Scientist: The target is an anticodon-binding domain-containing protein from Rhodobacterales: MAQMTAALVREQGVTFAVVIVKNHVVQSQQQSTATIRAVSASLGCPLVVLMGETNKQLRGNRSDVVRFVANLNPARLPWKKWTV

The starting nanobody, numbered sequentially, is: QVQLQESGGGLVQAGGSLRLSCKASGIIFSRYRMTWYRQAPGKERELVALISRGGNTATVDSVKGRFTISRDNVQNTVYLEMNNLKPEDTAVYYCNAVTDYGEENYWGQGTQVTVSS

Colleague: Every structure and binding outcome here is computed, not measured.

Scientist: The first step changes the binder's asparagine 56 to tyrosine, threonine 59 to lysine and aspartate 100 to glutamate, none with known contacts. What does that do to affinity?

Colleague: It reduces predicted affinity. Neither design has a reliable pose to explain why. The start remains our template.

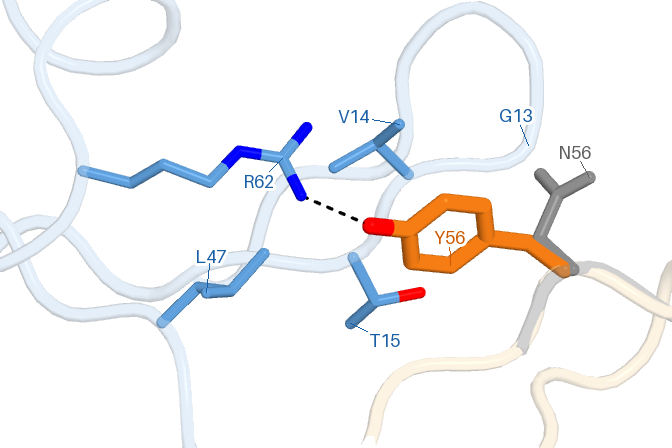
Asparagine 56 to tyrosine near target Gly13, Val14, Thr15, Leu47 and Arg62, with the old binder overlaid on the new pose (old side chain gray, new orange, target blue). These views use one predicted model apiece and draw its polar contacts as dashes; only those that persist from model to model count as bonds in the text.

Scientist: Is serine 52 to threonine with asparagine 105 to aspartate, again without known contacts, worth synthesizing?

Colleague: Likely so: predicted binding improves greatly, and this becomes the template. Thr52 rests against target Leu43 and Gly44, while Asp105 forms a salt bridge with target Arg10. The added methyl and negative charge may both help.

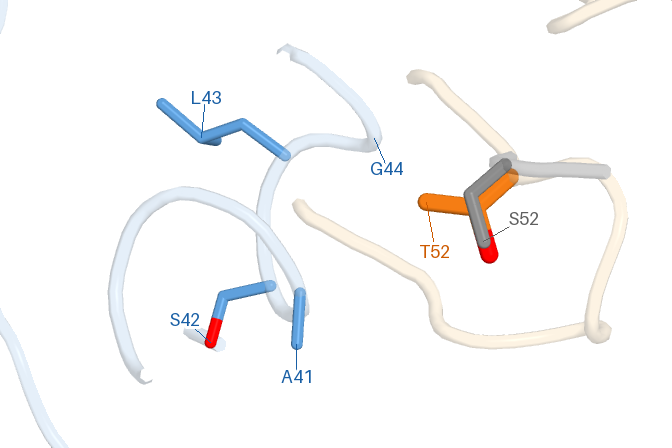
Serine 52 to threonine beside target Ala41, Ser42, Leu43 and Gly44.

Scientist: Take threonine 57 to leucine, alanine 58 to leucine and glycine 102 to aspartate. Thr57 grazes target Ser42, Thr83 and Val84, Ala58 contacts target Trp82, and Gly102's backbone hydrogen-bonds to target Arg10. Does binding weaken or strengthen?

Colleague: It weakens sharply in the model, leaving no dependable pose. Positions 58 and 102 may lack room for larger residues.

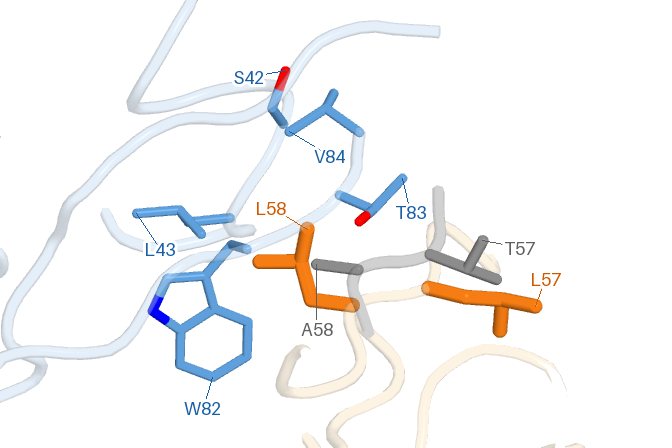
Threonine 57 and alanine 58 to leucine near target Ser42, Leu43, Trp82, Thr83 and Val84.

Scientist: Is binding worse or better with threonine 52 to leucine and aspartate 100 to valine? Thr52 meets target Leu43 and Gly44, and Asp100 lies against target Pro46.

Colleague: Much worse, by prediction, and the pose becomes uncertain. Both changes add hydrophobicity, so that alone seems insufficient here.

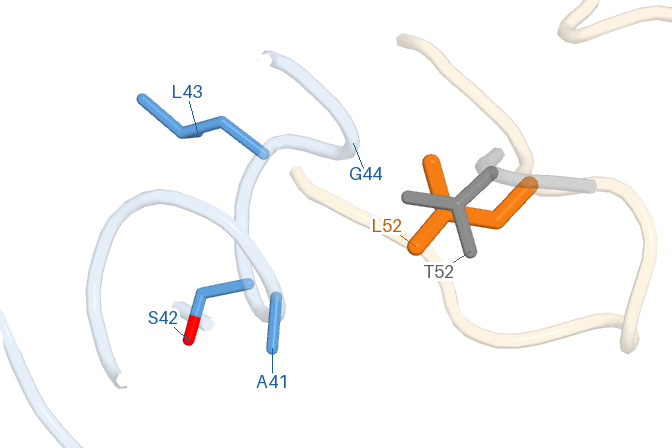
Threonine 52 to leucine beside target Ala41, Ser42, Leu43 and Gly44.

Scientist: Should arginine 33 to lysine, valine 98 to glutamine and aspartate 105 to glutamate go into affinity maturation? Arg33 hydrogen-bonds to target Gly44's backbone, Val98 has no consistent contact, and Asp105 pairs with target Arg10.

Colleague: Yes, the predicted boost is large, making this the template. Lys33 keeps the bond and leans on Gly44, and Glu105 keeps the salt bridge. Gln98's amide adds a hydrogen bond to target Thr15 that valine's side chain cannot make, plausibly contributing.

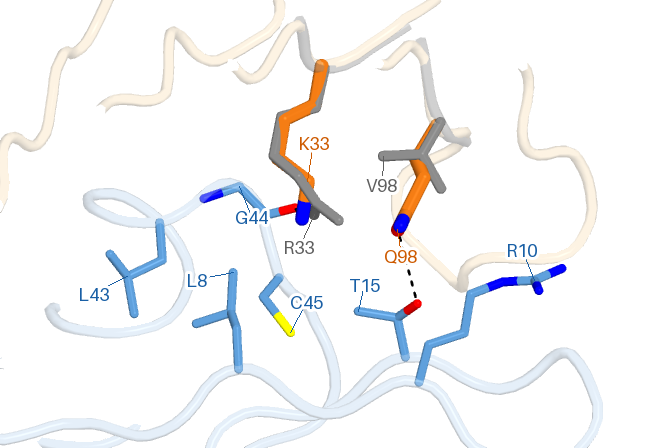
Arginine 33 to lysine and valine 98 to glutamine near target Leu8, Arg10, Thr15 and Leu43 through Cys45.

Scientist: What do threonine 52 to serine and glutamine 98 to valine do to affinity? The current residues contact target Leu43 and Gly44, and Thr15, respectively.

Colleague: Predicted affinity drops steeply. Ser52 only brushes target Ala41 and Gly44, Val98 only brushes Arg10, and binder Lys33's bond shifts from Gly44 to Leu43. Losing the methyl's packing and the amide's bond probably costs, though their shares are unknown.

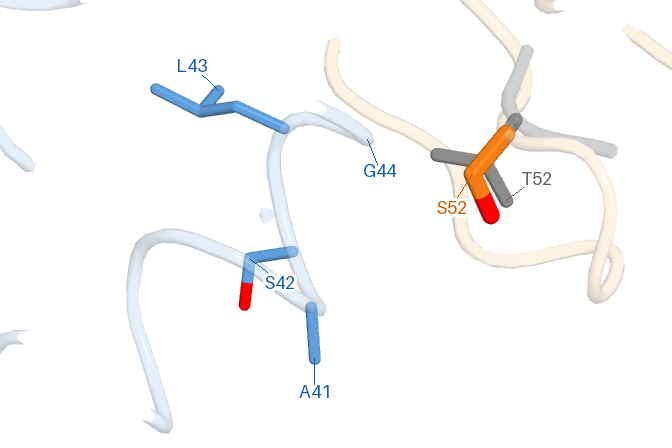
Threonine 52 to serine beside target Ala41, Ser42, Leu43 and Gly44.

Scientist: Is asparagine 56 to serine with glycine 102 to serine worth making? Asn56 hydrogen-bonds to target Ala41's backbone, and Gly102 to target Arg10.

Colleague: No, expected binding is far weaker. Ser56 loses contact, perhaps being too short. Ser102 keeps the Arg10 bond and adds one to target Thr15, but binder Tyr101 loses its backbone bond there. Binder Thr52 and Glu105 also lose packing, suggesting the interface shifts.

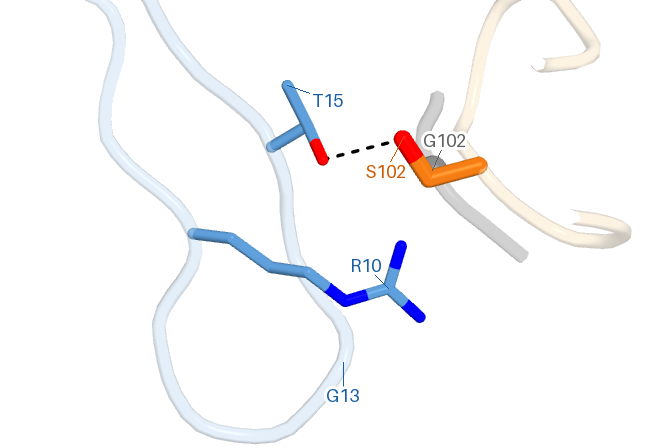
Glycine 102 to serine near target Arg10, Gly13 and Thr15.

Scientist: Do asparagine 56 to phenylalanine, threonine 57 to isoleucine and tyrosine 101 to threonine weaken or strengthen binding? Asn56 bonds to target Ala41 and Thr57 skims Thr83 and Val84. Tyr101 pairs backbones with target Thr15 and covers Pro46 and Leu47.

Colleague: They greatly weaken predicted binding, and no pose is trustworthy. Phenylalanine cannot replace the amide's bond, and threonine probably covers less hydrophobic surface than tyrosine.

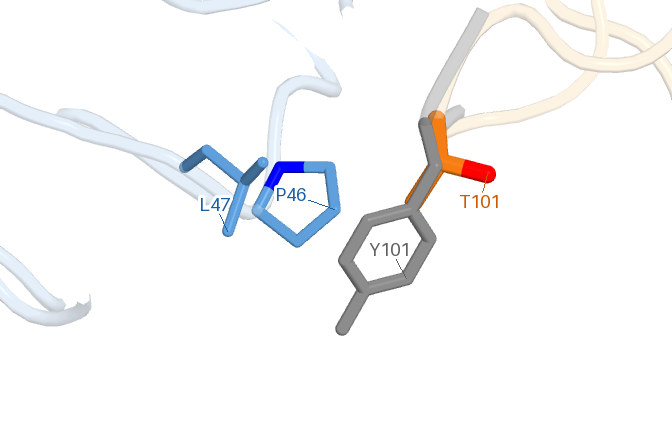
Tyrosine 101 to threonine beside target Pro46 and Leu47.

Scientist: Is it worse or better with lysine 33 to asparagine, tyrosine 101 to tryptophan and glycine 102 to aspartate? These positions bond to target Gly44, Thr15 and Arg10, respectively.

Colleague: Far worse, most likely, with no settled pose in the model. Asn33 may not reach Gly44, and Asp102 may strain the loop.

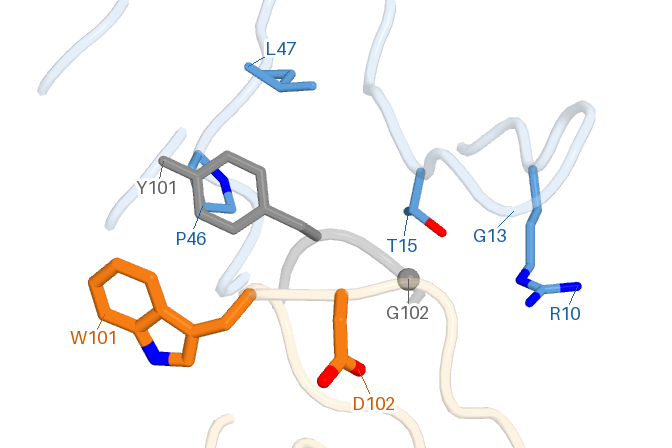
Tyrosine 101 to tryptophan and glycine 102 to aspartate, overlaid on the earlier pose, near target Arg10, Gly13, Thr15, Pro46 and Leu47.

Scientist: Should tyrosine 101 to glutamine and glycine 102 to glutamate go forward? Tyr101 holds target Thr15, Pro46 and Leu47, and Gly102 holds Arg10.

Colleague: No, they badly undermine predicted binding. Gln101 scarcely reaches Pro46. Glu102 contacts target Val14 and hydrogen-bonds to Thr15, but the Arg10 bond goes, as do binder Asn56's and Gln98's bonds and Thr52's contact with Leu43. The new contacts apparently cannot compensate.

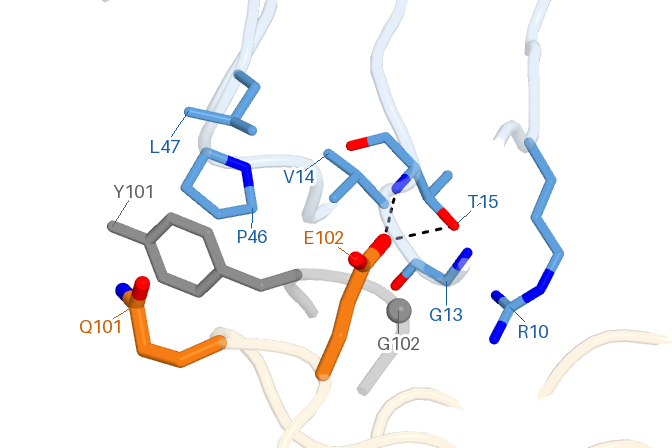
Tyrosine 101 to glutamine and glycine 102 to glutamate near target Arg10, Gly13 through Thr15, Pro46 and Leu47.

Scientist: What about affinity with alanine 58 to lysine, threonine 59 to valine and tyrosine 101 to arginine? Ala58 meets target Trp82, Thr59 pairs backbones with Thr83, and Tyr101 covers Pro46 and Leu47.

Colleague: Computed affinity falls heavily and the pose is unresolved. Long, charged side chains may suit these hydrophobic contacts poorly.

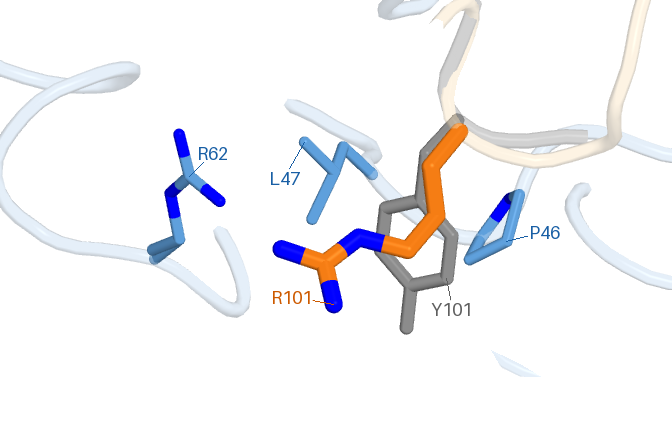
Tyrosine 101 to arginine, overlaid on the earlier pose, near target Pro46, Leu47 and Arg62.

Scientist: Is leucine 50 to glutamine with aspartate 100 to leucine worth synthesizing? Leu50 nestles against target Leu43 and Trp82, and Asp100 against Pro46.

Colleague: No, predicted binding is much poorer, without a convincing pose. An amide at 50 probably mismatches its nonpolar partners, though Leu100 may also hurt.

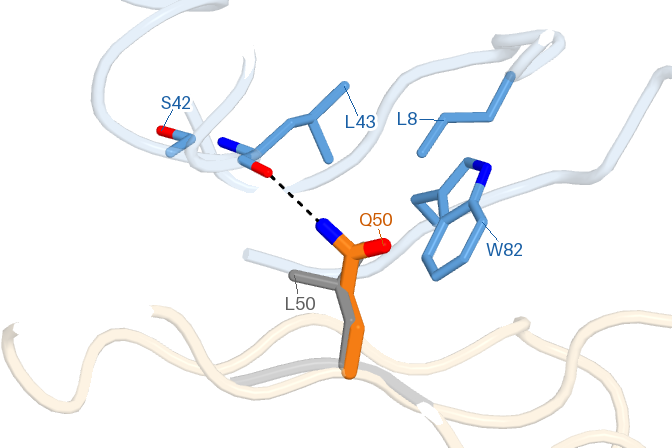
Leucine 50 to glutamine near target Leu8, Ser42, Leu43 and Trp82.

Scientist: Do lysine 33 to methionine, alanine 58 to valine and tyrosine 101 to glutamate weaken or strengthen binding? Their main target partners are Gly44, Trp82, and Pro46 with Leu47.

Colleague: The model shows severe weakening and no clear pose. Methionine lacks lysine's hydrogen-bond donor, valine may crowd Trp82, and glutamate trades a ring for a charge. Any could matter.

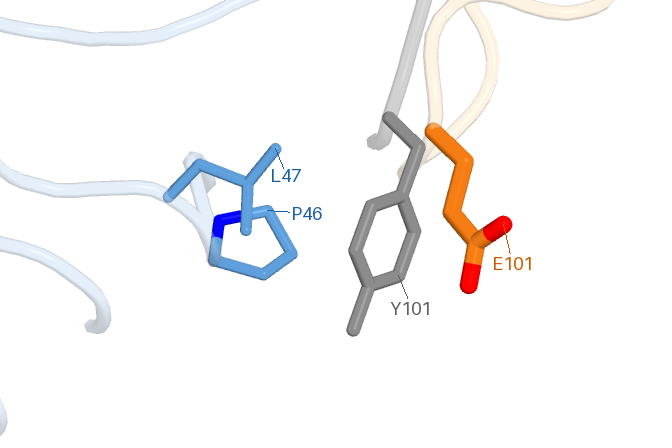
Tyrosine 101 to glutamate, overlaid on the earlier pose, beside target Pro46 and Leu47.

Scientist: Worse or better with leucine 50 to asparagine and glutamate 105 to aspartate? Leu50 contacts target Leu43 and Trp82, and Glu105 pairs with Arg10.

Colleague: Predicted to be far worse, with the pose in doubt. Asp105 formed the salt bridge earlier, so I suspect the polar residue at 50 more.

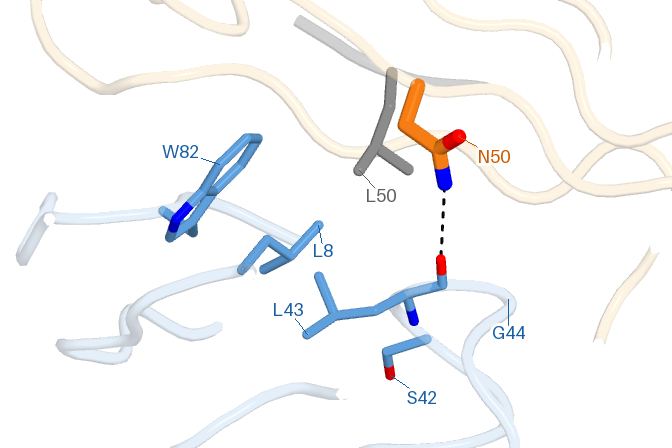
Leucine 50 to asparagine near target Leu8, Ser42 through Gly44, and Trp82.

Scientist: Should isoleucine 28 to threonine and lysine 33 to arginine go into maturation? Ile28 has no lasting target contact, while Lys33 touches and bonds to target Gly44.

Colleague: Yes, predicted binding improves, and this becomes the template. Thr28 stays off the target and Arg33 keeps the bond. Binder Glu103 gains a backbone bond with target Gly13, while binder Val60 leaves Trp82. That new bond may help, but neither change clearly explains it.

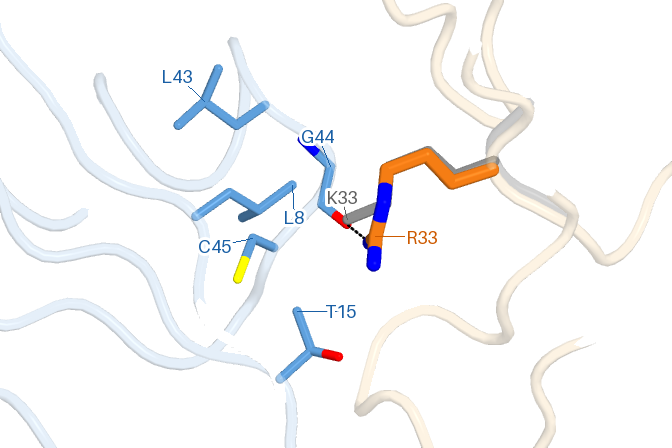
Lysine 33 to arginine near target Leu8, Thr15 and Leu43 through Cys45.

Scientist: What do asparagine 56 to phenylalanine and aspartate 100 to glutamate do to affinity? Asn56 bonds to target Ala41, and Asp100 touches Pro46.

Colleague: They cut predicted affinity sharply, although Glu100 still meets Pro46 and binder Val60 regains Trp82. Phe56 merely grazes target Ala41 and Ser42, so the missing hydrogen bond is the likelier cause.

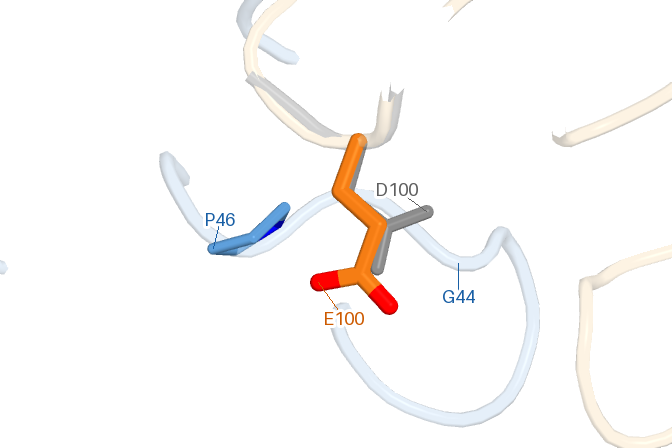
Aspartate 100 to glutamate beside target Gly44 and Pro46.

Scientist: Is asparagine 56 to valine with tyrosine 101 to tryptophan worth making? Asn56 holds target Ala41, and Tyr101 holds Thr15, Pro46 and Leu47.

Colleague: No, modelled binding is much weaker. Trp101 preserves tyrosine's contacts, whereas Val56 swaps the Ala41 bond for contact with target Ser42. That again suggests the amide matters, without clearing tryptophan.

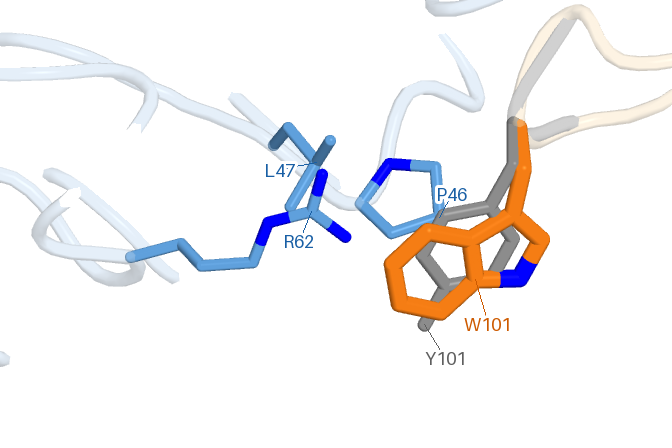
Tyrosine 101 to tryptophan near target Pro46, Leu47 and Arg62.

Scientist: Which design is best overall?

Colleague: The template carrying Thr28, Thr52, Gln98 and Glu105, predicted to bind far better than the start: QVQLQESGGGLVQAGGSLRLSCKASGITFSRYRMTWYRQAPGKERELVALITRGGNTATVDSVKGRFTISRDNVQNTVYLEMNNLKPEDTAVYYCNAQTDYGEEEYWGQGTQVTVSS

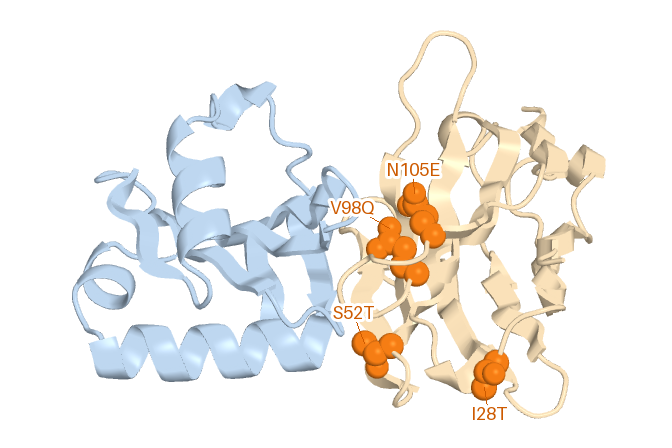
The final complex, target pale blue and binder pale orange, with side chains differing from the start as orange spheres.

Scientist: What does this target want from a binder?

Colleague: The predictions favor close nonpolar packing surrounded by well-placed polar bonds. In CDR2, that means Leu50 against target Leu43 and Trp82, small Ala58 against Trp82, Thr52 against Leu43 and Gly44, and Asn56's amide reaching Ala41's backbone. In CDR1, a long donor, Arg33, reaches target Gly44.

In CDR3, they favor Gln98 for target Thr15, Asp100 beside Pro46, Tyr101's ring over Pro46 and Leu47, Gly102, and an acid at 105 for Arg10. Binder residues 59, 61, 101 and 103 pair backbones with the target. The framework, left unchanged, adds binder Leu47 against target Leu8 and Trp82, and a salt bridge from binder Glu46 to target Lys80.

They disfavor polar residues at 50, bulk at 58, side chains at 102, and replacing Thr52, Asn56 or Tyr101. Since every step combines changes, each preference remains an inference.